Nanobody design against a Listeria HTH LytTR-type protein

The target was the HTH LytTR-type domain-containing protein from Listeria weihenstephanensis.

Target sequence: MILLREEPQAKIPIYIHEQDTELRNNMVAYIENFIETEQLEMRVVLATGDPVDLLETVRKKNRPGICILDSTYKHFLELANAIKMDYPRGFIMYTASPLELEALRGKVTNYIMKYDYRKIASWLIECFQKSKKVKKYLAIADGSKFRYEALKDILYITAALEPRRLLLSSRNRHIEFYGRLKEIEPQLNDHFIKISRSVIVNQDYIKSVDASKGIINLTNGEQLNIPKSL

Starting nanobody, numbered sequentially along the chain: QVQLVESGGGLVQAGGSLRLSCAASGSLFGTINMGWYRQAPGKQRELVAAINSRGRTNYADSVKGRFTISRDNAKNTVYLQMNSLKPGDTAVYYCNLLLELGRQLLVYWGQGTQVTVSS

Co-folded model of the target and the binder:
């Protein structure tokens, strides 16, 4: 049935502006190796010394992403502002050299030294984690009105015995409502995994998995069965 | 090649309103956005509001809900409607224009207009 992977997720684009060619190439090489090693769903779309190339590419792709901007570029704040207007949910980090650090402290708070690859990597992980929380609520029918359940509180959703009804288990309660799993899937984030045609589980609430018995133990003491297929 | 002409500053009581205008002229092809920055004595210049050619806006947190930026594309003019003014809004307000020309980003500034909010 449904096991591990169904459809690829869109990779988060990374755009890099760095005026120094050698620094730019070294930063790209580090970031690409880090993404591969950690298997992050990210991709370096552009690395350029030309701020116009950066702005044009970000605007053409028309989707939120990660921008690493060279703070030694004289108009880096204006460039960042232009990006933010199109992508308010995107991420911007400024890279600095020692000579500009004092001037930068009063202008921005989110900067990293150009050769501090460990901090760049840590920040990329933070961006990846934050992007997974864009969706916050599931809207479910409750008679003639809607109830909104926080995704972070949902343990699992399963088909009910009655046709076109679903059971939702949250931290505080169980809810039965009209719907089909494929109709609610677009409202869920990637913390949720479909483990069968009838069950979607929030990975955050998995306590343990007994693969030999096909059992998932949840943090609230409940168990879910995994079909033994494949 | 680009000129920015500002107007509308002045003295106003706390809780009052002002409307700033900035008219752009000259070689405006390649304009990315226009907006307003402000600088109070002893402080660095900070963004207040900006609007791009697609109508998207960006506001400083300190002015959200009180200030509104708008533009008239036919006149190449942006407006900043400032409501519920506070003494902390006292500053010189500068019009700003970001433009792409010849594979360079160019930044133009107005001369600034004083806004003073008395308590």
């Amino acid at each position: 049935m449904i096991l591990l992977r169904e459809e690829p997720q869109a990779k988060i684009p990374i755009y890099i502006h760095e005026q120094d060619t050698e620094l730019r190439n070294n930063m790209v090489a580090y970031i690409e190796n880090f993404i591969e090693t950690e298997q992050l769903e990210m991709r370096v779309v552009l690395a350029t010394g030309d701020p116009v190339d950066l702005l044009e590419t970000v605007r053409k792709k028309n989707r939120p992403g990660i921008c690493i901007l060279d703070s030694t570029y004289k108009h880096f704040l204006e460039l960042a502002n232009a990006i933010k207007m199109d992508y308010p949910r995107g991420f911007i980090m400024y890279t600095a050299s020692p000579l500009e650090l004092e001037a930068l402290r009063g202008k921005v708070t989110n900067y990293i030294m150009k050769y501090d690859y460990r901090k760049i990597a840590s920040w990329l992980i933070e961006c990846f984690q934050k992007s997974k929380k864009v969706k916050k609520y599931l809207a479910i029918a409750d008679g003639s009105k809607f109830r909104y359940e926080a995704l972070k509180d949902i343990l699992y959703i399963t088909a009910a015995l009655e046709p076109r009804r679903l059971l939702l288990s949250s931290r505080n309660r169980h809810i039965e409502f009209y719907g089909r799993l494929k109709e609610i899937e677009p409202q869920l984030n990637d913390h949720f995994i479909k483990i069968s045609r009838s069950v979607i589980v929030n990975q955050d609430y998995i306590k343990s998995v007994d693969a030999s018995k096909g059992i998932i133990n949840l943090t609230n003491g409940e168990q879910l069965n995994i079909p033994k297929s494949l | 090649q680009v000129q920015l002409v500002e107007s509308g500053g002045g003295l106003v009581q706390a809780g009052g309103s002002l409307r700033l205008s900035c008219a752009a002229s000259g070689s405006l092809f390649g304009t990315i956005n226009m907006g307003w920055y402000r600088q109070a004595p002893g402080k660095q210049r900070e963004l207040v509001a900006a609007i791009n050619s697609r109508g998207r806006t960006n506001y400083a947190d300190s002015v959200k809900g009180r200030f509104t930026i708008s533009r008239d594309n036919a006149k190449n003019t942006v407006y900043l409607q400032m409501n519920s003014l506070k003494p902390g809004d006292t500053a010189v307000y500068y019009c700003n224009l970001l433009l792409e020309l010849g594979r360079q980003l160019l930044v133009y500034w107005g001369q600034g207009t004083q806004v003073t909010v008395s308590s």

All structures and changes in binding were computed, and none was checked by measurement.

Round 1 made V107->I in the binder's CDR3, and predicted affinity decreased sharply from that of the starting parent. Valine had rested against target H75 and E78, but with isoleucine the complex could not be modelled reliably. The site may lack room for an extra carbon.

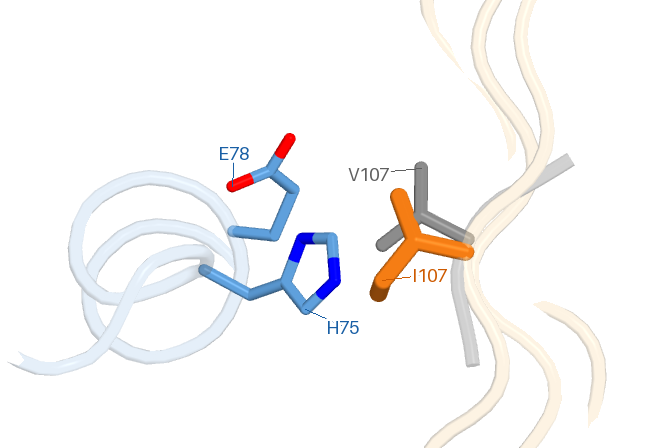
V107->I near target H75 and E78, with the old side chain gray, the new one orange and target residues blue. The close-ups each come from a single predicted structure, whose polar contacts are dashed; a bond that most other predictions lack is treated as absent in the text.

Round 2 tried E100->D in CDR3, which was predicted to be very damaging. The glutamate had touched target V52 while lying near the like-charged E56. Aspartate keeps that charge on a shorter arm and may have lost the V52 contact, though the variant's placement was uncertain. E100 stayed.

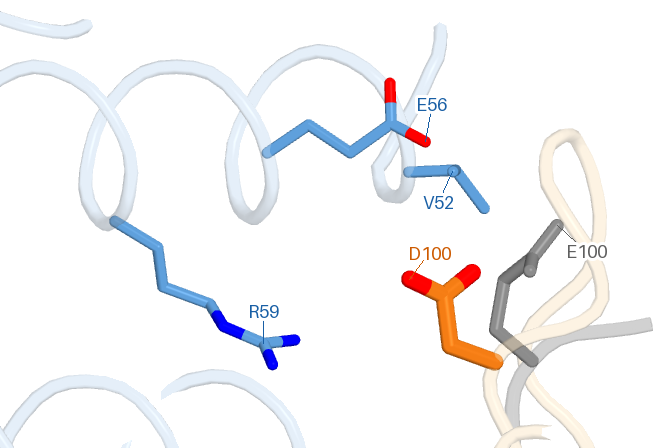
E100->D laid onto the parent's pose, with target V52, E56 and R59.

In round 3, N33->F in CDR1 increased predicted affinity. Asparagine had reached only target M85, whereas phenylalanine also lay against E78, N81 and A82. Its broad ring probably covered more of this helix face, including the nonpolar alanine and methionine. This variant became the parent.

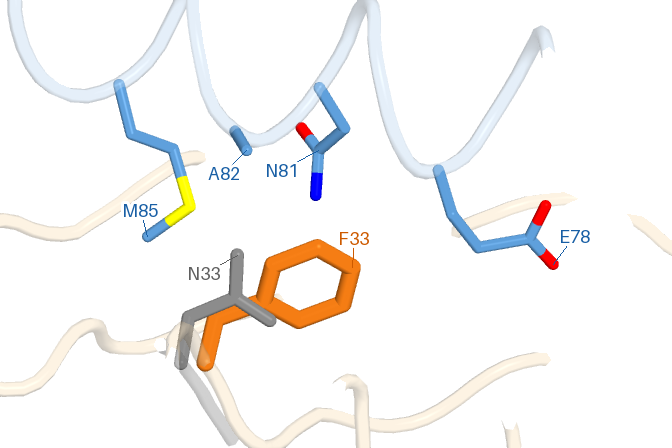
N33->F beside target E78, N81, A82 and M85.

Round 4 made F33->S, leaving the nanobody much less likely to bind, by the model. Serine kept target M85 but lost E78, N81 and A82, suggesting that a small polar group could not stand in for the ring. F33 was retained.

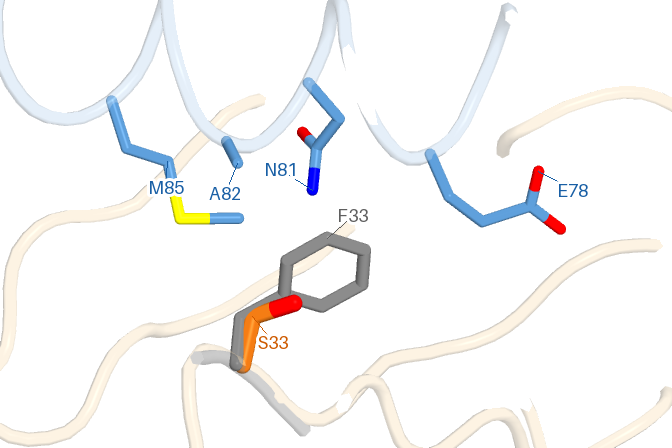
F33->S beside target E78, N81, A82 and M85.

Round 5 introduced N52->Y in CDR2, and predicted affinity decreased steeply. Asparagine had leaned on target M85 and hydrogen-bonded to D86. The variant gave no dependable structure, but tyrosine was plausibly too bulky to preserve that arrangement. The replacement was dropped.

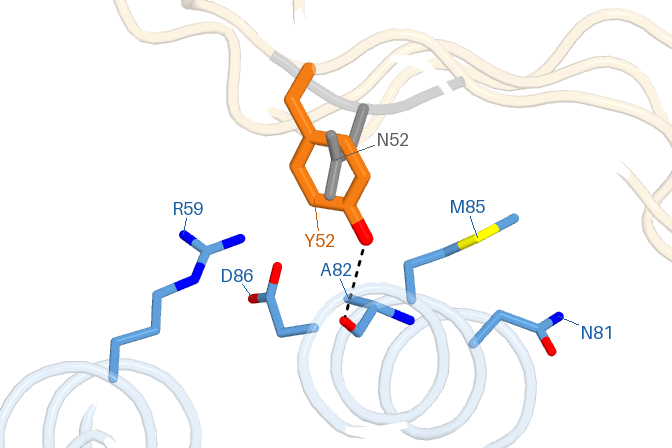
N52->Y among target R59, N81, A82, M85 and D86.

The round 6 replacement, I32->V in CDR1, was predicted to be damaging. Both side chains touched target L55, and binder E100 newly met target E56. Thinner nonpolar coverage or the meeting of two acids might have been responsible, but the contacts did not settle it. I32 stayed.

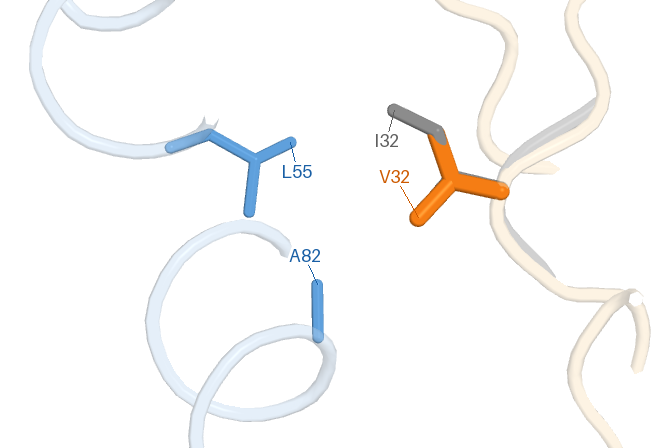
I32->V with target L55 and A82.

Round 7 tested R54->N in CDR2, and predicted affinity decreased. Arginine had formed a salt bridge with target D86 despite the nearby positive R59, while asparagine made no lasting contact. The hydrogen bond to target N81 also passed from binder N58 to Y37. The bridge seemed worth more than relief from repulsion, and R54 was kept.

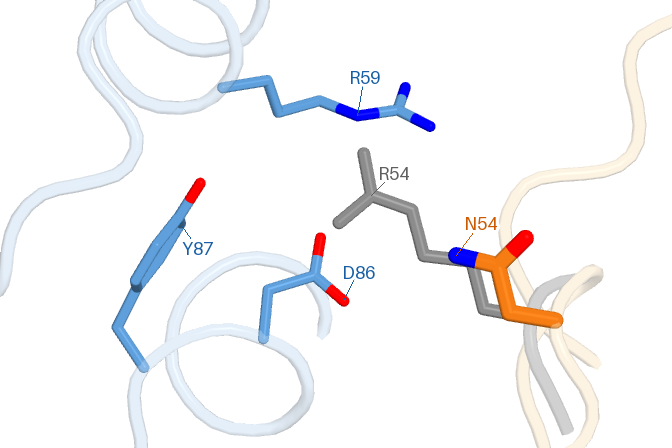
R54->N near target R59, D86 and Y87.

Round 8 combined R54->I with L105->I in CDR3, a pair predicted to be severely damaging. The bridge to target D86 again disappeared, and I105 held target P51 and V52 but lost Y73. Binder F33 also lost target E78, and binder A50 lost target M85. The cost could not be divided between the replacements, and neither was kept.

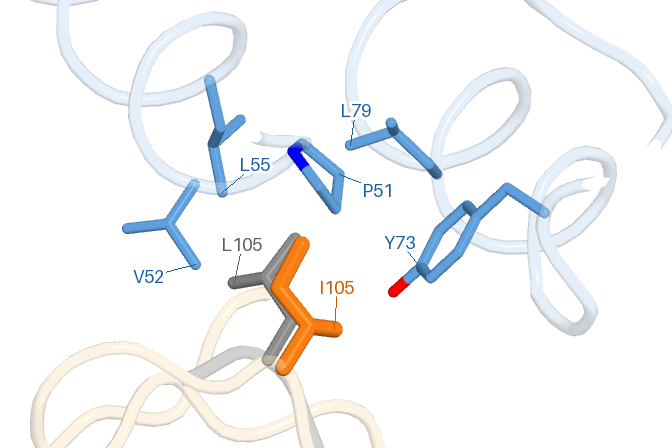
L105->I with target P51, V52, L55, Y73 and L79, the parent laid onto the new pose.

With R103->M in CDR3, round 9 gave a design far less likely to bind, by the model. Arginine had formed salt bridges with target D50 and E56 and touched V52. The variant could not be placed with confidence, probably because uncharged methionine cannot pair with this acidic patch. R103 remained.

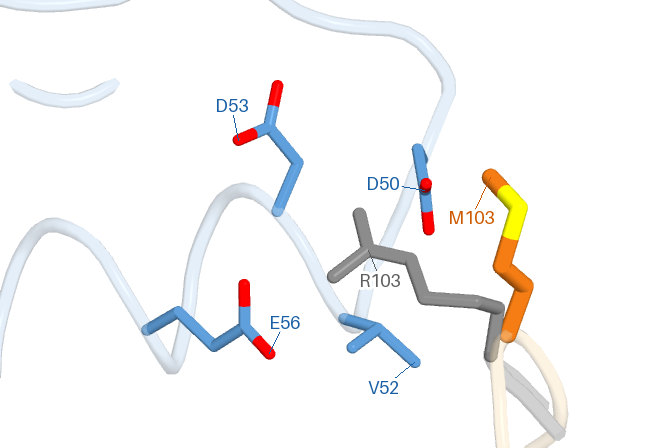
R103->M laid onto the parent's pose, with target D50, V52, D53 and E56.

Round 10 made L105->K, and predicted affinity decreased greatly. Leucine had nestled against target P51, V52 and Y73, and no reliable pose emerged with lysine. Burying a charge on that largely nonpolar surface would likely be costly. The parent was unchanged.

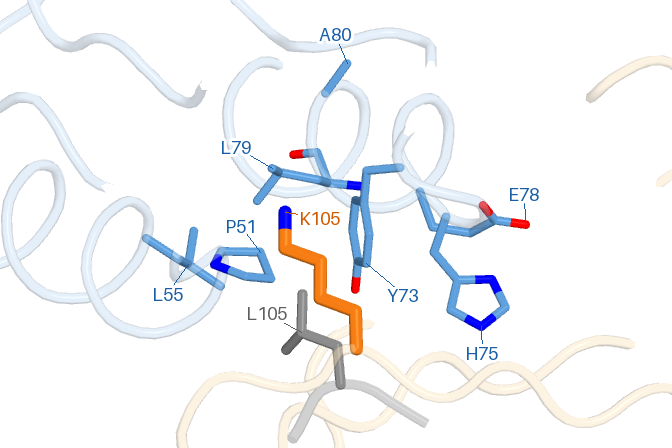
L105->K laid onto the parent's pose, with target residues including P51, L55, Y73 and L79.

In round 11, F33->G was predicted to be highly damaging and was discarded. Glycine removed the ring that had spanned target E78, N81, A82 and M85, and the binding geometry became uncertain. As with serine, lost coverage of the helix was the likely cause.

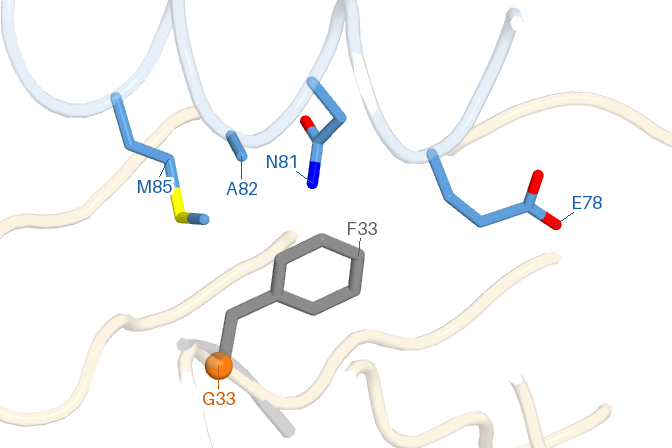
F33->G beside target E78, N81, A82 and M85.

Round 12 brought L98->F in CDR3, which was predicted to be advantageous. Leucine had contacted only target E78, and phenylalanine added L79 and A82, apparently filling nonpolar space on the helix that binder F33 also touched. Elsewhere, binder N58 regained target M85, while binder R56 lost its hydrogen bond to the target D86 backbone and binder E100 left target V52. The variant became the parent.

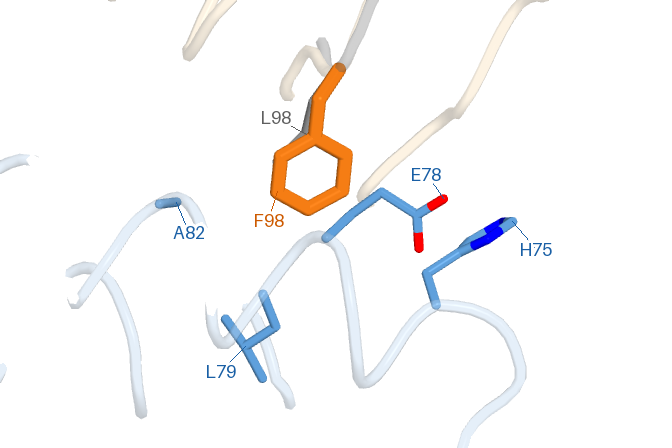
L98->F with target H75, E78, L79 and A82.

Round 13 paired N52->G with N58->S in CDR2, and predicted affinity decreased. Glycine lost the hydrogen bond to target D86 and only grazed M85. Serine stayed against target M85 but lost the hydrogen bond to N81. New contacts from binder Y37 and L47 to target N81 apparently did not compensate. Neither replacement was tested alone, and both were dropped.

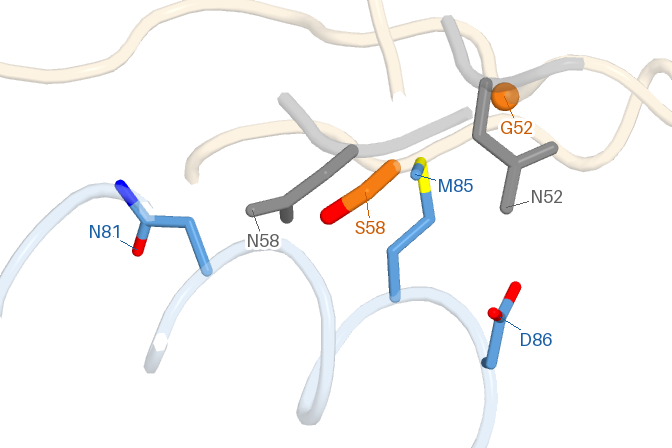
N52->G and N58->S near target N81, M85 and D86.

Round 14 tried V107->S, which was predicted to be tolerated, with about the same result as the parent. Serine still touched target H75 and traded valine's packing against E78 for a hydrogen bond, while binder F98 gained target H75. The exchange looked roughly even, and the parent kept valine.

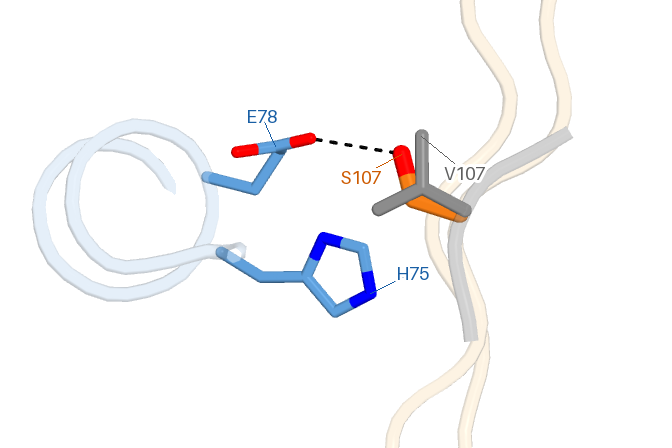
V107->S beside target H75 and E78.

In round 15, Q104->E in CDR3 left predicted affinity essentially unchanged. Either side chain merely brushed target V52, so the new charge probably sat too far toward the edge to matter. It was not carried forward.

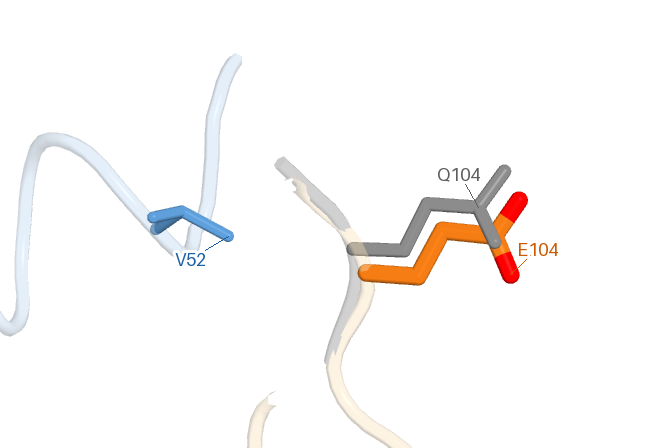
Q104->E near target V52.

Round 16 combined R56->N in CDR2 with V107->S, and the design was more likely to bind, by the model. Arginine had only skimmed target M85, D86 and P88, whereas asparagine hydrogen-bonded to D86. S107 lay against target H75 and E78 and hydrogen-bonded to the latter. Binder L47 and F98 gained target N81 and H75, respectively, while binder I32 and N58 lost target L55 and M85. Since V107->S alone had been neutral, the gain probably depended on N56, by itself or together with serine. Both were kept.

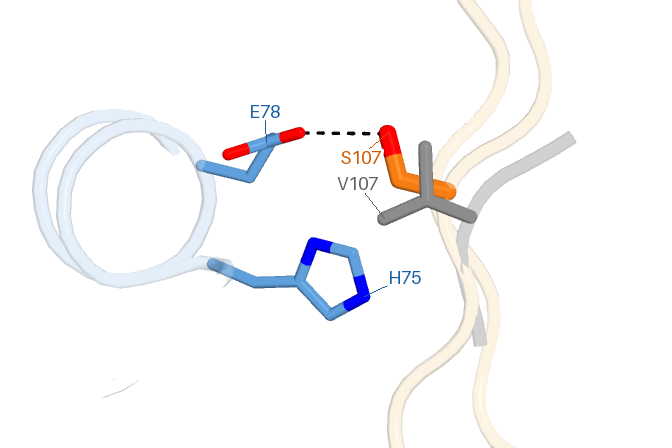
V107->S in the paired variant, with target H75 and E78.

The round 16 design was the best overall. It carried N33->F, R56->N, L98->F and V107->S, its interface was confidently modelled, and its predicted affinity was far above that of the start.

Final sequence: QVQLVESGGGLVQAGGSLRLSCAASGSLFGTIFMGWYRQAPGKQRELVAAINSRGNTNYADSVKGRFTISRDNAKNTVYLQMNSLKPGDTAVYYCNLFLELGRQLLSYWGQGTQVTVSS

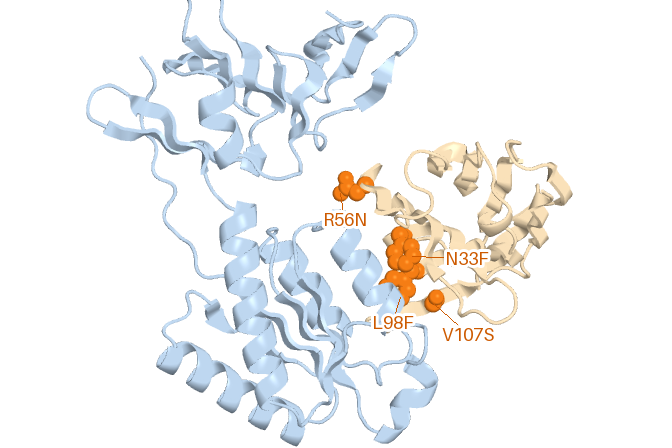
The whole final complex, with the target pale blue, the binder pale orange and side chains that differ from the start as orange spheres.

The predictions favored phenylalanines at binder positions 33 and 98, together covering the target helix from E78 to M85. In CDR2 they favored polar partners for the same helix: asparagines at 52 and 56 and arginine at 54 for target D86, and asparagine at 58 for target N81, although 56 and 58 were changed only in pairs. In CDR3 they favored arginine at 103 for the target's acidic D50, D53 and E56, and leucine at 105 for its nonpolar P51 and V52. Binder position 107 accepted valine or serine, and 104 accepted glutamine or glutamate. They disfavored small residues at 33, tyrosine at 52, isoleucine at 107, shorter side chains at 32 and 100, lysine at 105, and loss of the positive charge at 54 or 103.